Substitutions in an antibody Fv against a WYL domain-containing protein

The target was a WYL domain-containing protein from Pseudomonadota: MWSDEQKFEVVIKVTNVVAEYFQRRDLIVGQVIEKELIDGGLIISSKVSHKNEILPVVQYWLPHLRIISPENLQQELEAKMKKYLGI

The starting Fv, numbered sequentially along each chain: VH: EVQLLESGGGLVQPGGSLRLSCAASGFTINDYTMAWVRQAPGKGLEWVSRIYAGNDYTHYADSVKGRFTISRDNSKNTLYLQMNSLRAEDTAVYYCAGSKQRYDGEFGWVTPLYFDHWGQGTLVTVSS VL: DIQMTQSPSSLSASVGDRVTITCRASQSIRDRLAWYQQKPGKAPKLLIYKASTLHTGVPSRFSGSGSGTEFSLTISGLQPDDFATYYCQQYRYLPFTFGQGTKVEIK

A model of the two together, with the target as the first chain:
Amino acid sequence: MWSDEQKFEVVIKVTNVVAEYFQRRDLIVGQVIEKELIDGGLIISSKVSHKNEILPVVQYWLPHLRIISPENLQQELEAKMKKYLGI
Amino acid sequence: EVQLLESGGGLVQPGGSLRLSCAASGFTINDYTMAWVRQAPGKGLEWVSRIYAGNDYTHYADSVKGRFTISRDNSKNTLYLQMNSLRAEDTAVYYCAGSKQRYDGEFGWVTPLYFDHWGQGTLVTVSS
Amino acid sequence: DIQMTQSPSSLSASVGDRVTITCRASQSIRDRLAWYQQKPGKAPKLLIYKASTLHTGVPSRFSGSGSGTEFSLTISGLQPDDFATYYCQQYRYLPFTFGQGTKVEIK
């Protein structure tokens, strides 16, 4: 019993453009597809111990992944993108 | 009353083509994620293809990808399966199936991944 | 692809019996499992989804259980109308795959 049990849930919206990749295999640690949207997008969840377990995957798949909750992770990602773009 | 009625099956030689139709009544086909599921004689069920409610996004089983095309015509309330380059292993009863969309208060309209409506099937035989 | 293996392939039982059909997935599908009933010459009919939730209109003598890789469908008090082949379907991963079926015969 060596695991850190302080985990939080991240909920992510996936657009239909890339949804099939997430439906063929897990691309996020502990990936659970909670809902399939009528447009073909997904609502997925993951329980992680640290944001670094999730943010690299979300960034890799931009703009097709959006963090729905916690809002502060999405705000952090958006701030990084605005800084990169100079806005 | 909700009904799905398949047609267009028949005997065809290997390499041939067929187009299956599935006429829907009692509901608007565009409100459903629609699918084709087939059953070879004496065998179990095999998912073939799916088209999402409200748009033209599609998925295919690897065994049919590149040969089969799912589509729908909302003005005729009809689902189609265009089958090209047919092979003996495509011989089956083809069922039209659907998943009724439902509203999720947090995420809006969602679609189940299981099939709650089914037609009666149409037989496709691929034989020389 | 996730392989779904049902057992038994067939069974015979009497009206009133309790029967249990099992379905094993080749890897975890969590609770993303549906059960269908198919009578001879008819289309499949949805019985259960999310492993244990009865679809609307399905008699309460049907029940489902399991998660992960092992699932079961139980018919408590078998009726003549329950003569059919039963299929499980996983819907966690594409392609969505079905078990090979279990035929239930009424003695």

All structures here were generated by a model, and the effects on binding were predicted from them rather than measured.

Round 1 tested VH W109G/V110D in CDR-H3, which came out behind the starting design in the prediction. W109 had packed against target I38 and shared a backbone hydrogen bond with it, while V110 lay against target K35. Both replacements only grazed the target. Glycine adds flexibility and aspartate is poorly suited to extended backbone, so either may have loosened this stretch.

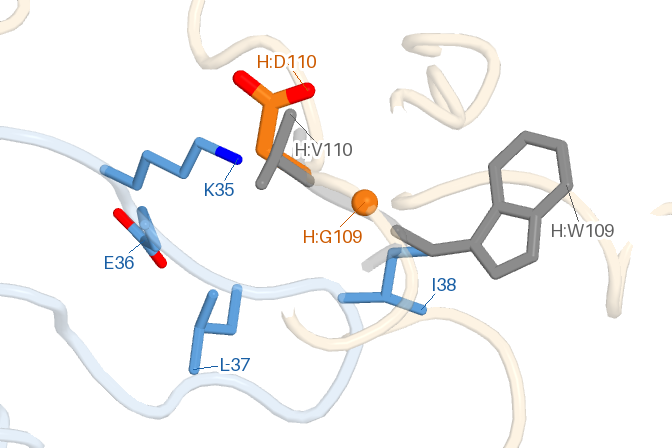
VH W109G/V110D near target K35, E36, L37 and I38, with old side chains gray, new ones orange and target residues blue. In every panel, a dashed line is a polar contact in that particular model; only those that persist from model to model count as bonds in the text.

Round 2 combined VH Y52V with VL F96L, and the pair was far less likely to bind, by the model. Y52, in CDR-H2, had hydrogen-bonded to target E36 and packed against E36 and G40. Valine has neither its hydroxyl nor its reach. F96 had no consistent target contact, but could have supported the loops. The variant could not be placed reliably, leaving the two effects unresolved.

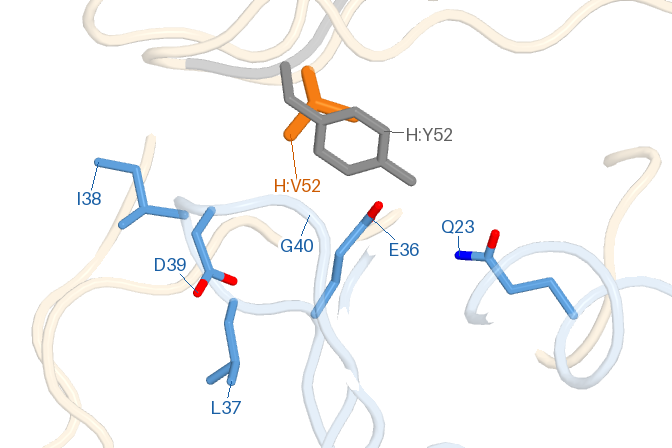
VH Y52V beside target E36 and G40.

VH R50Y/Y52H, in round 3, fell far behind in the prediction. Both original residues had engaged target E36, R50 through a salt bridge and Y52 through a hydrogen bond. No dependable complex emerged. Removing a positive charge while shortening a neighboring donor plausibly left that carboxylate poorly satisfied.

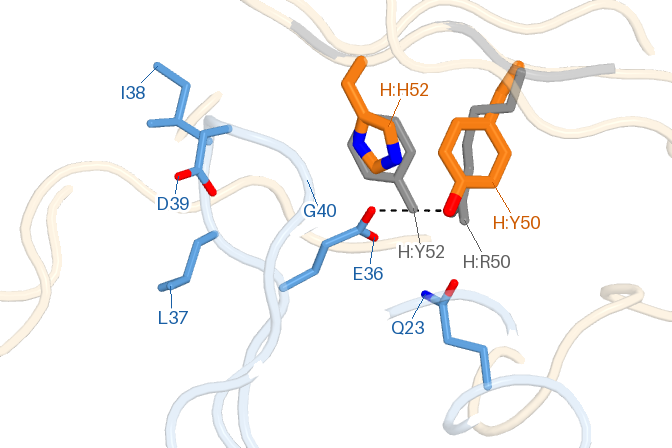
VH R50Y/Y52H around target E36.

Round 4 paired VH T111R with VL L94S and was much less likely to bind, by the model. T111 had formed a backbone hydrogen bond with target E36 and packed on E36 and I38. L94, in CDR-L3, had both packing and a backbone bond with target Q23. The model found no convincing placement. Arginine may have crowded the first site, or serine may have underfilled the second.

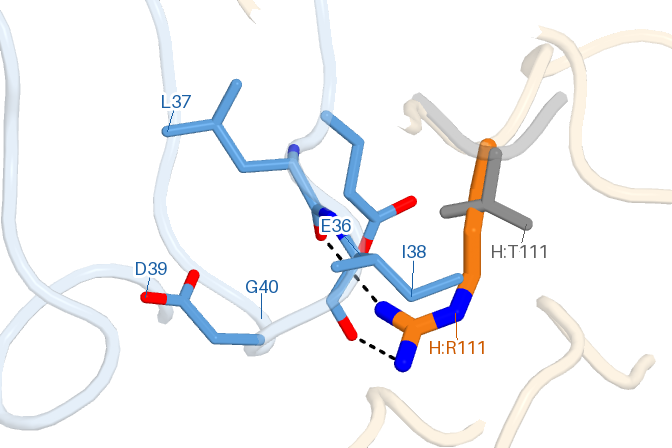
VH T111R beside target E36 and I38.

In round 5, VH N55K/Y57H came out level with the incumbent, the best design so far, in the prediction. K55 packed against target D39 as asparagine had, without forming a salt bridge. H57 retained tyrosine's packing on target N16 and added a hydrogen bond to its backbone. These similar contacts brought no advantage, and the pair was dropped.

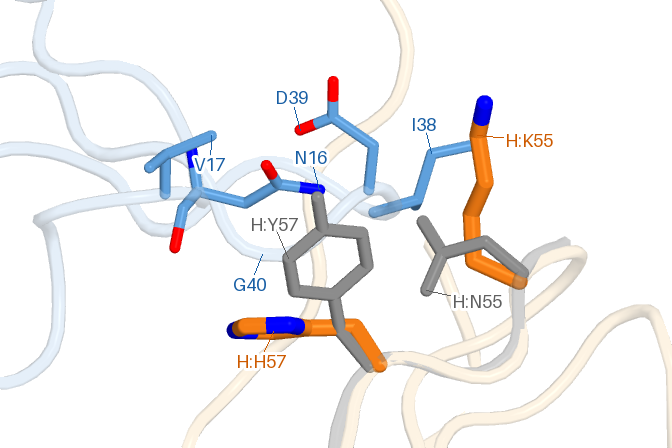
VH N55K/Y57H near target N16 and D39.

Round 6 tried VH Y52S/N55L, which the model judged far less likely to bind. Serine removed the ring that had lain against target E36 and G40, and leucine put a nonpolar group beside target D39. Either could have hurt, but the predicted complex was too uncertain to show new contacts.

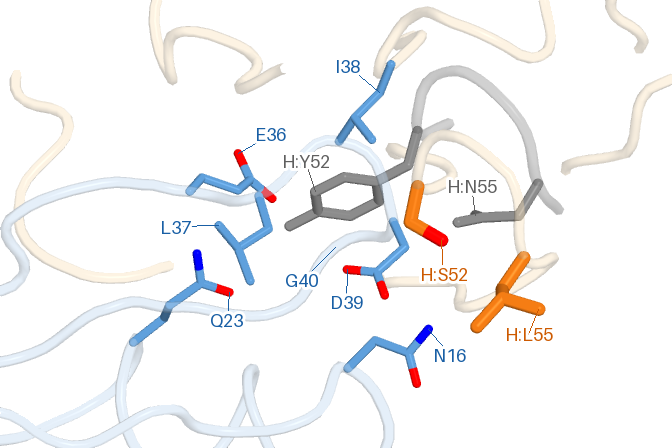
VH Y52S/N55L near target E36, D39 and G40.

VH T111E alone, in round 7, finished far behind in the prediction, with no reliable placement. Glutamate would bring a negative charge next to target E36. Since the variant with arginine here had also fared badly, charge may not be the whole explanation: a site with paired backbones may need a compact residue such as threonine.

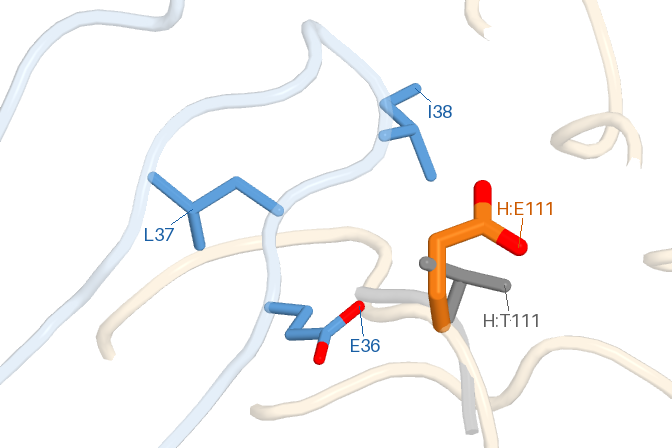
VH T111E beside target E36, L37 and I38.

Round 8 introduced VH H59K in CDR-H2, which came out ahead in the prediction and became the incumbent. Histidine had simply packed against target E20. Lysine formed a salt bridge with target E36 and a hydrogen bond with Q23. Its reach and positive charge apparently suited this acidic patch, even though VH F107 lost contact with target K35.

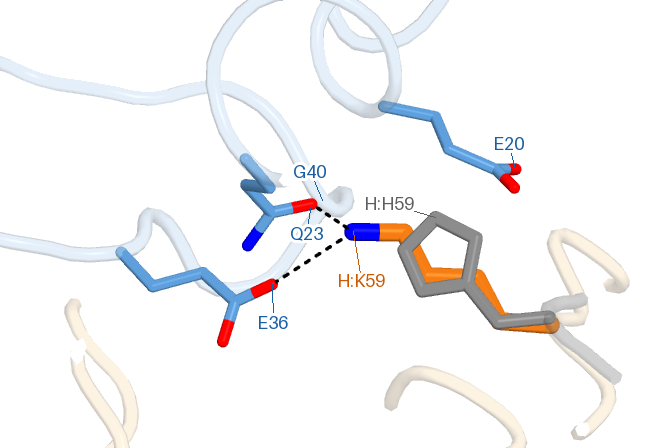
VH H59K among target E20, Q23 and E36.

With VH Y52L in round 9, the Fv was less likely to bind than the new incumbent, by the model. Tyrosine had hydrogen-bonded to target E36 and packed across E36, I38, D39 and G40. Leucine kept only the E36 packing, and VH K59 switched its salt bridge from E36 to E20. E36 thus lost two polar partners, a likely cause of the setback.

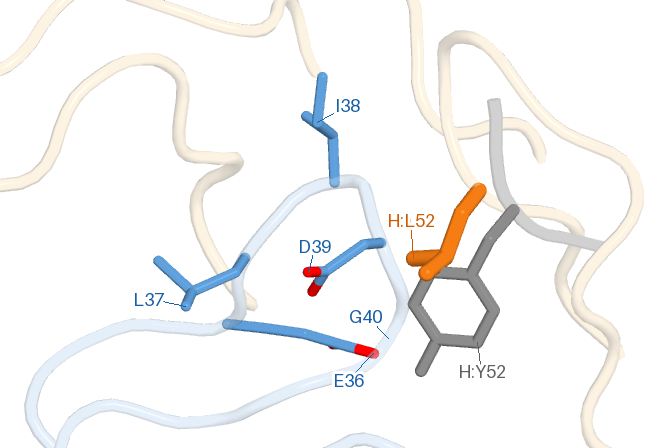
VH Y52L beside target residues E36 to G40.

Round 10 made the conservative CDR-L1 substitution VL R32K, and it came out behind in the prediction. Arginine had hydrogen-bonded to the backbone of target I33, which lysine scarcely reached. With the charge unchanged, the length and shape of arginine seemed to be what mattered.

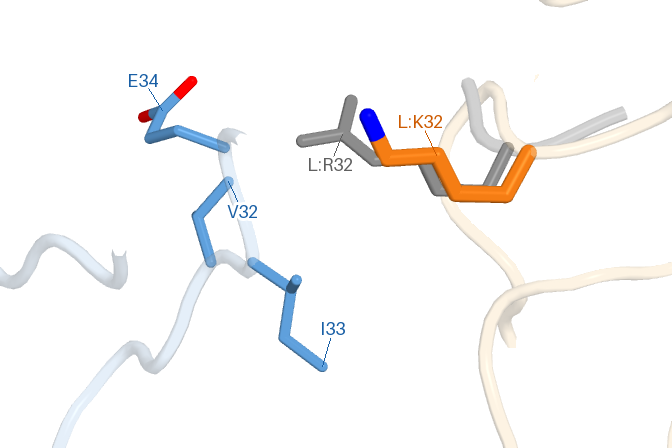
VL R32K near target V32, I33 and E34.

VL Y93W, the substitution of round 11, left the Fv less likely to bind, by the model. Tyrosine had packed along target R24, R25 and D26 and hydrogen-bonded to D26. Tryptophan kept the two arginine contacts but lost D26 entirely, suggesting that a larger ring could not make up for the hydroxyl.

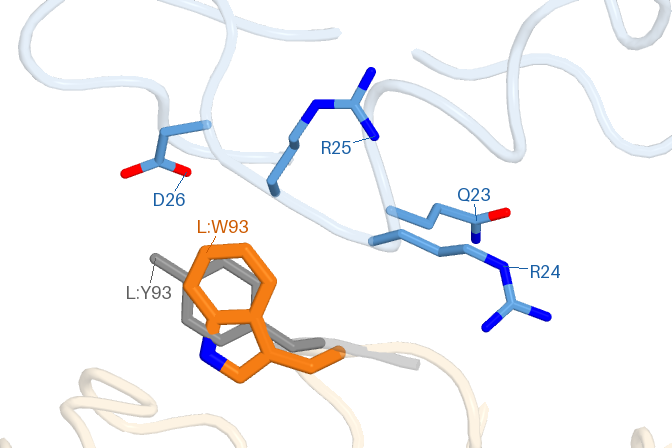
VL Y93W beside target R24, R25 and D26.

Round 12 joined VH Q101R to VL L94I, and the predicted result was about a tie. R101 largely gave up glutamine's packing against target I38. I94 preserved leucine's contacts with target E20 and Q23, including the backbone bond, and added packing on R24. A gain and a loss may have cancelled, and the incumbent stayed.

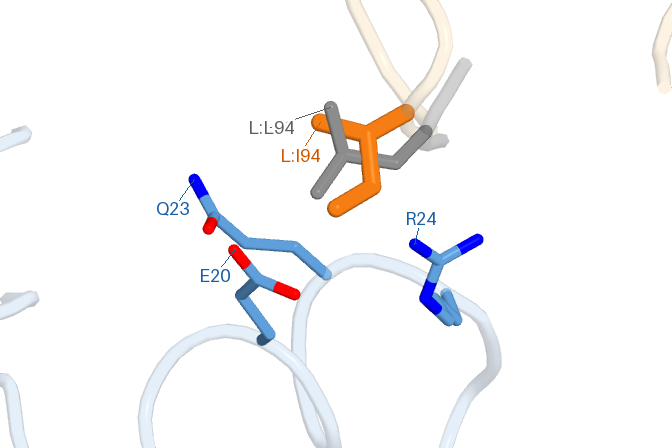
VL L94I beside target E20, Q23 and R24.

In round 13, VH Y52L/L113R moved ahead in the prediction and became the incumbent. L52 lacked tyrosine's hydrogen bond to target E36 and packed only on I38. In CDR-H3, however, where L113 had merely packed on E36, R113 formed a salt bridge with it and a hydrogen bond with target Q23. VH K59 turned from those residues to bridge with target E20. Because Y52L alone had hurt the same incumbent, L113R was the probable source of the gain, restoring a charged partner to E36.

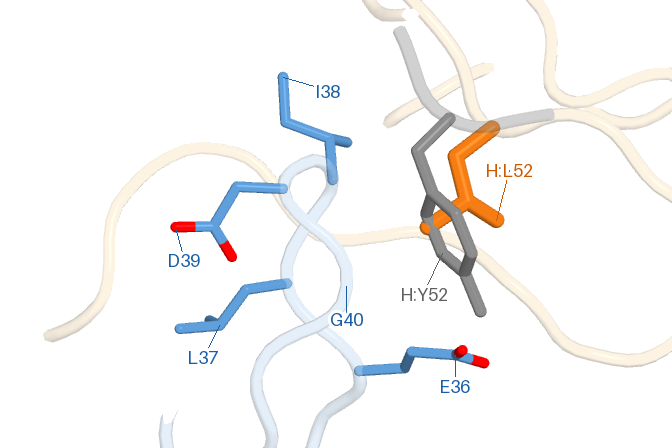
VH Y52L near target E36 and I38.

Round 14 tested VH Y57H with VL Y93E. By the model, this variant was far less likely to bind, and its placement was unreliable. Y57 had hydrogen-bonded to the backbone of target N16 and packed on N16, D39 and G40, while Y93 had lain along target R24 to D26. Y57H had been tolerated in round 5, so suspicion fell on Y93E, which removed a ring and put an acid near D26. The background had changed since then, however, and neither substitution was tested alone.

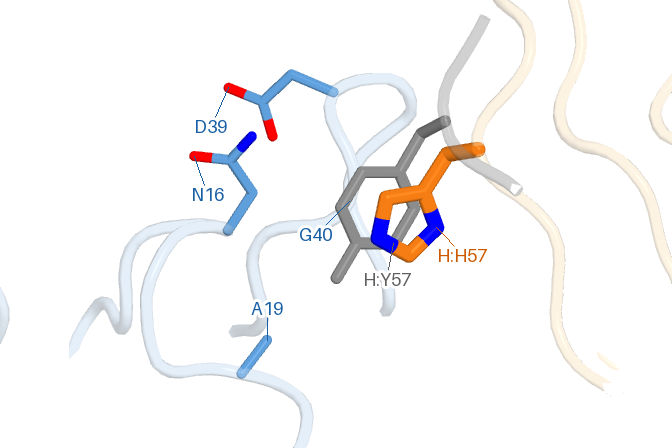
VH Y57H near target N16, D39 and G40.

VL R92D/L94I, in round 15, came out ahead in the prediction and took over as incumbent. R92 had formed a salt bridge with target D26 and a hydrogen bond to the backbone of Q31. D92 hardly met the target, but VL R30 took over both interactions, giving up its packing on target V32. I94 kept the backbone bond and packing with target Q23 and added packing on E20 and R24. Removing one of two nearby arginines may have let the other settle, though the credit could not be divided between the substitutions.

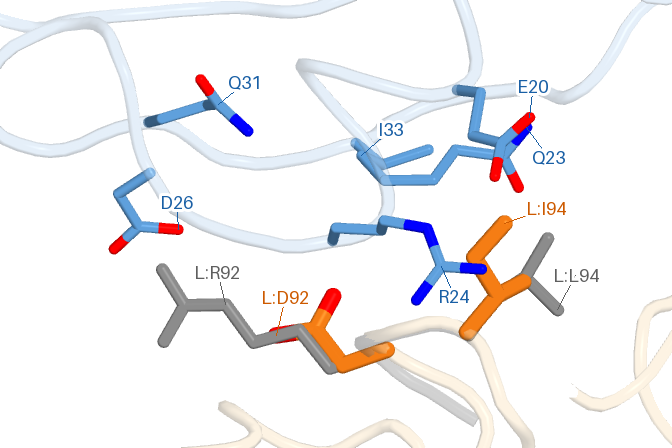
VL R92D/L94I near target E20, Q23, R24, D26 and Q31.

Round 16 restored the original histidine with VH K59H, and the variant was about as likely to bind as the incumbent, by the model. Lysine's salt bridge and packing with target E20 gave way to faint contacts, and VL I94 lost its packing on target E20 and R24. These losses did not explain the tie. Perhaps lysine mattered less once VH R113 served E36 and Q23. K59 was retained.

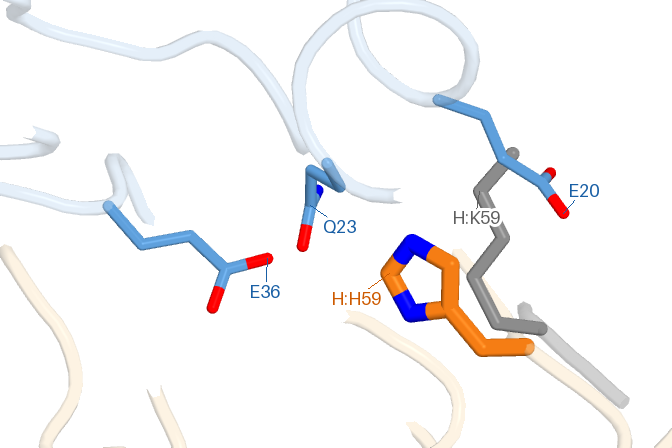
VH K59H among target E20, Q23 and E36.

Round 17 tried VH F107L in CDR-H3, which dropped far behind in the prediction and yielded no dependable complex. Phenylalanine had packed against target I43. That one contact hardly accounted for so large an effect, although the broad ring may also have held the loop in shape.

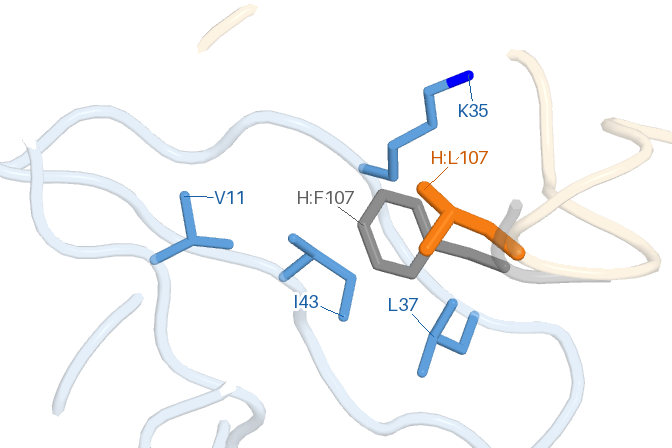
VH F107L near target V11, K35, L37 and I43.

The best design overall came from round 15 and carried VH Y52L/H59K/L113R and VL R92D/L94I. It finished far ahead of the start in the prediction, with a confidently modelled interface.

Its sequence was: VH: EVQLLESGGGLVQPGGSLRLSCAASGFTINDYTMAWVRQAPGKGLEWVSRILAGNDYTKYADSVKGRFTISRDNSKNTLYLQMNSLRAEDTAVYYCAGSKQRYDGEFGWVTPRYFDHWGQGTLVTVSS VL: DIQMTQSPSSLSASVGDRVTITCRASQSIRDRLAWYQQKPGKAPKLLIYKASTLHTGVPSRFSGSGSGTEFSLTISGLQPDDFATYYCQQYDYIPFTFGQGTKVEIK

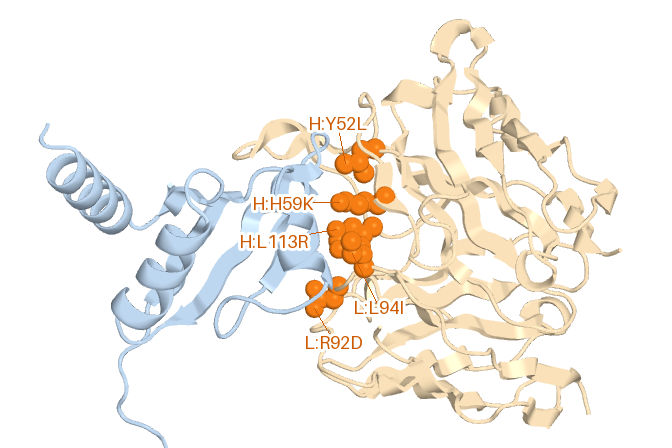
The final complex, with the target pale blue, the Fv pale orange and side chains that differ from the start as orange spheres.

Against this target, the predictions favored positive side chains around its acidic residues. VH R50 and R113 bridged to target E36, with R113 also reaching Q23, while VH K59 and K65 met target E20. Lysine at VH 59 helped early but later appeared replaceable. Leucine at VH 52 was favorable only in a design that also had R113.

The favored CDR-H3 paired its backbone with target E36 and I38, using a compact T111 and hydrophobic W109 and V110, and set an aromatic F107 against target I43. In VL, the predictions favored arginine at 32 for the backbone of target I33, tyrosine at 93 for target D26, and a branched hydrophobic residue at 94 against target Q23. VL R30 could serve D26 and Q31 without R92.

The predictions argued against long charged residues at VH 111, stripping polar partners from target E36, and assuming that similar side chains were interchangeable: VL R32K, VL Y93W and VH F107L each made binding less likely in the model.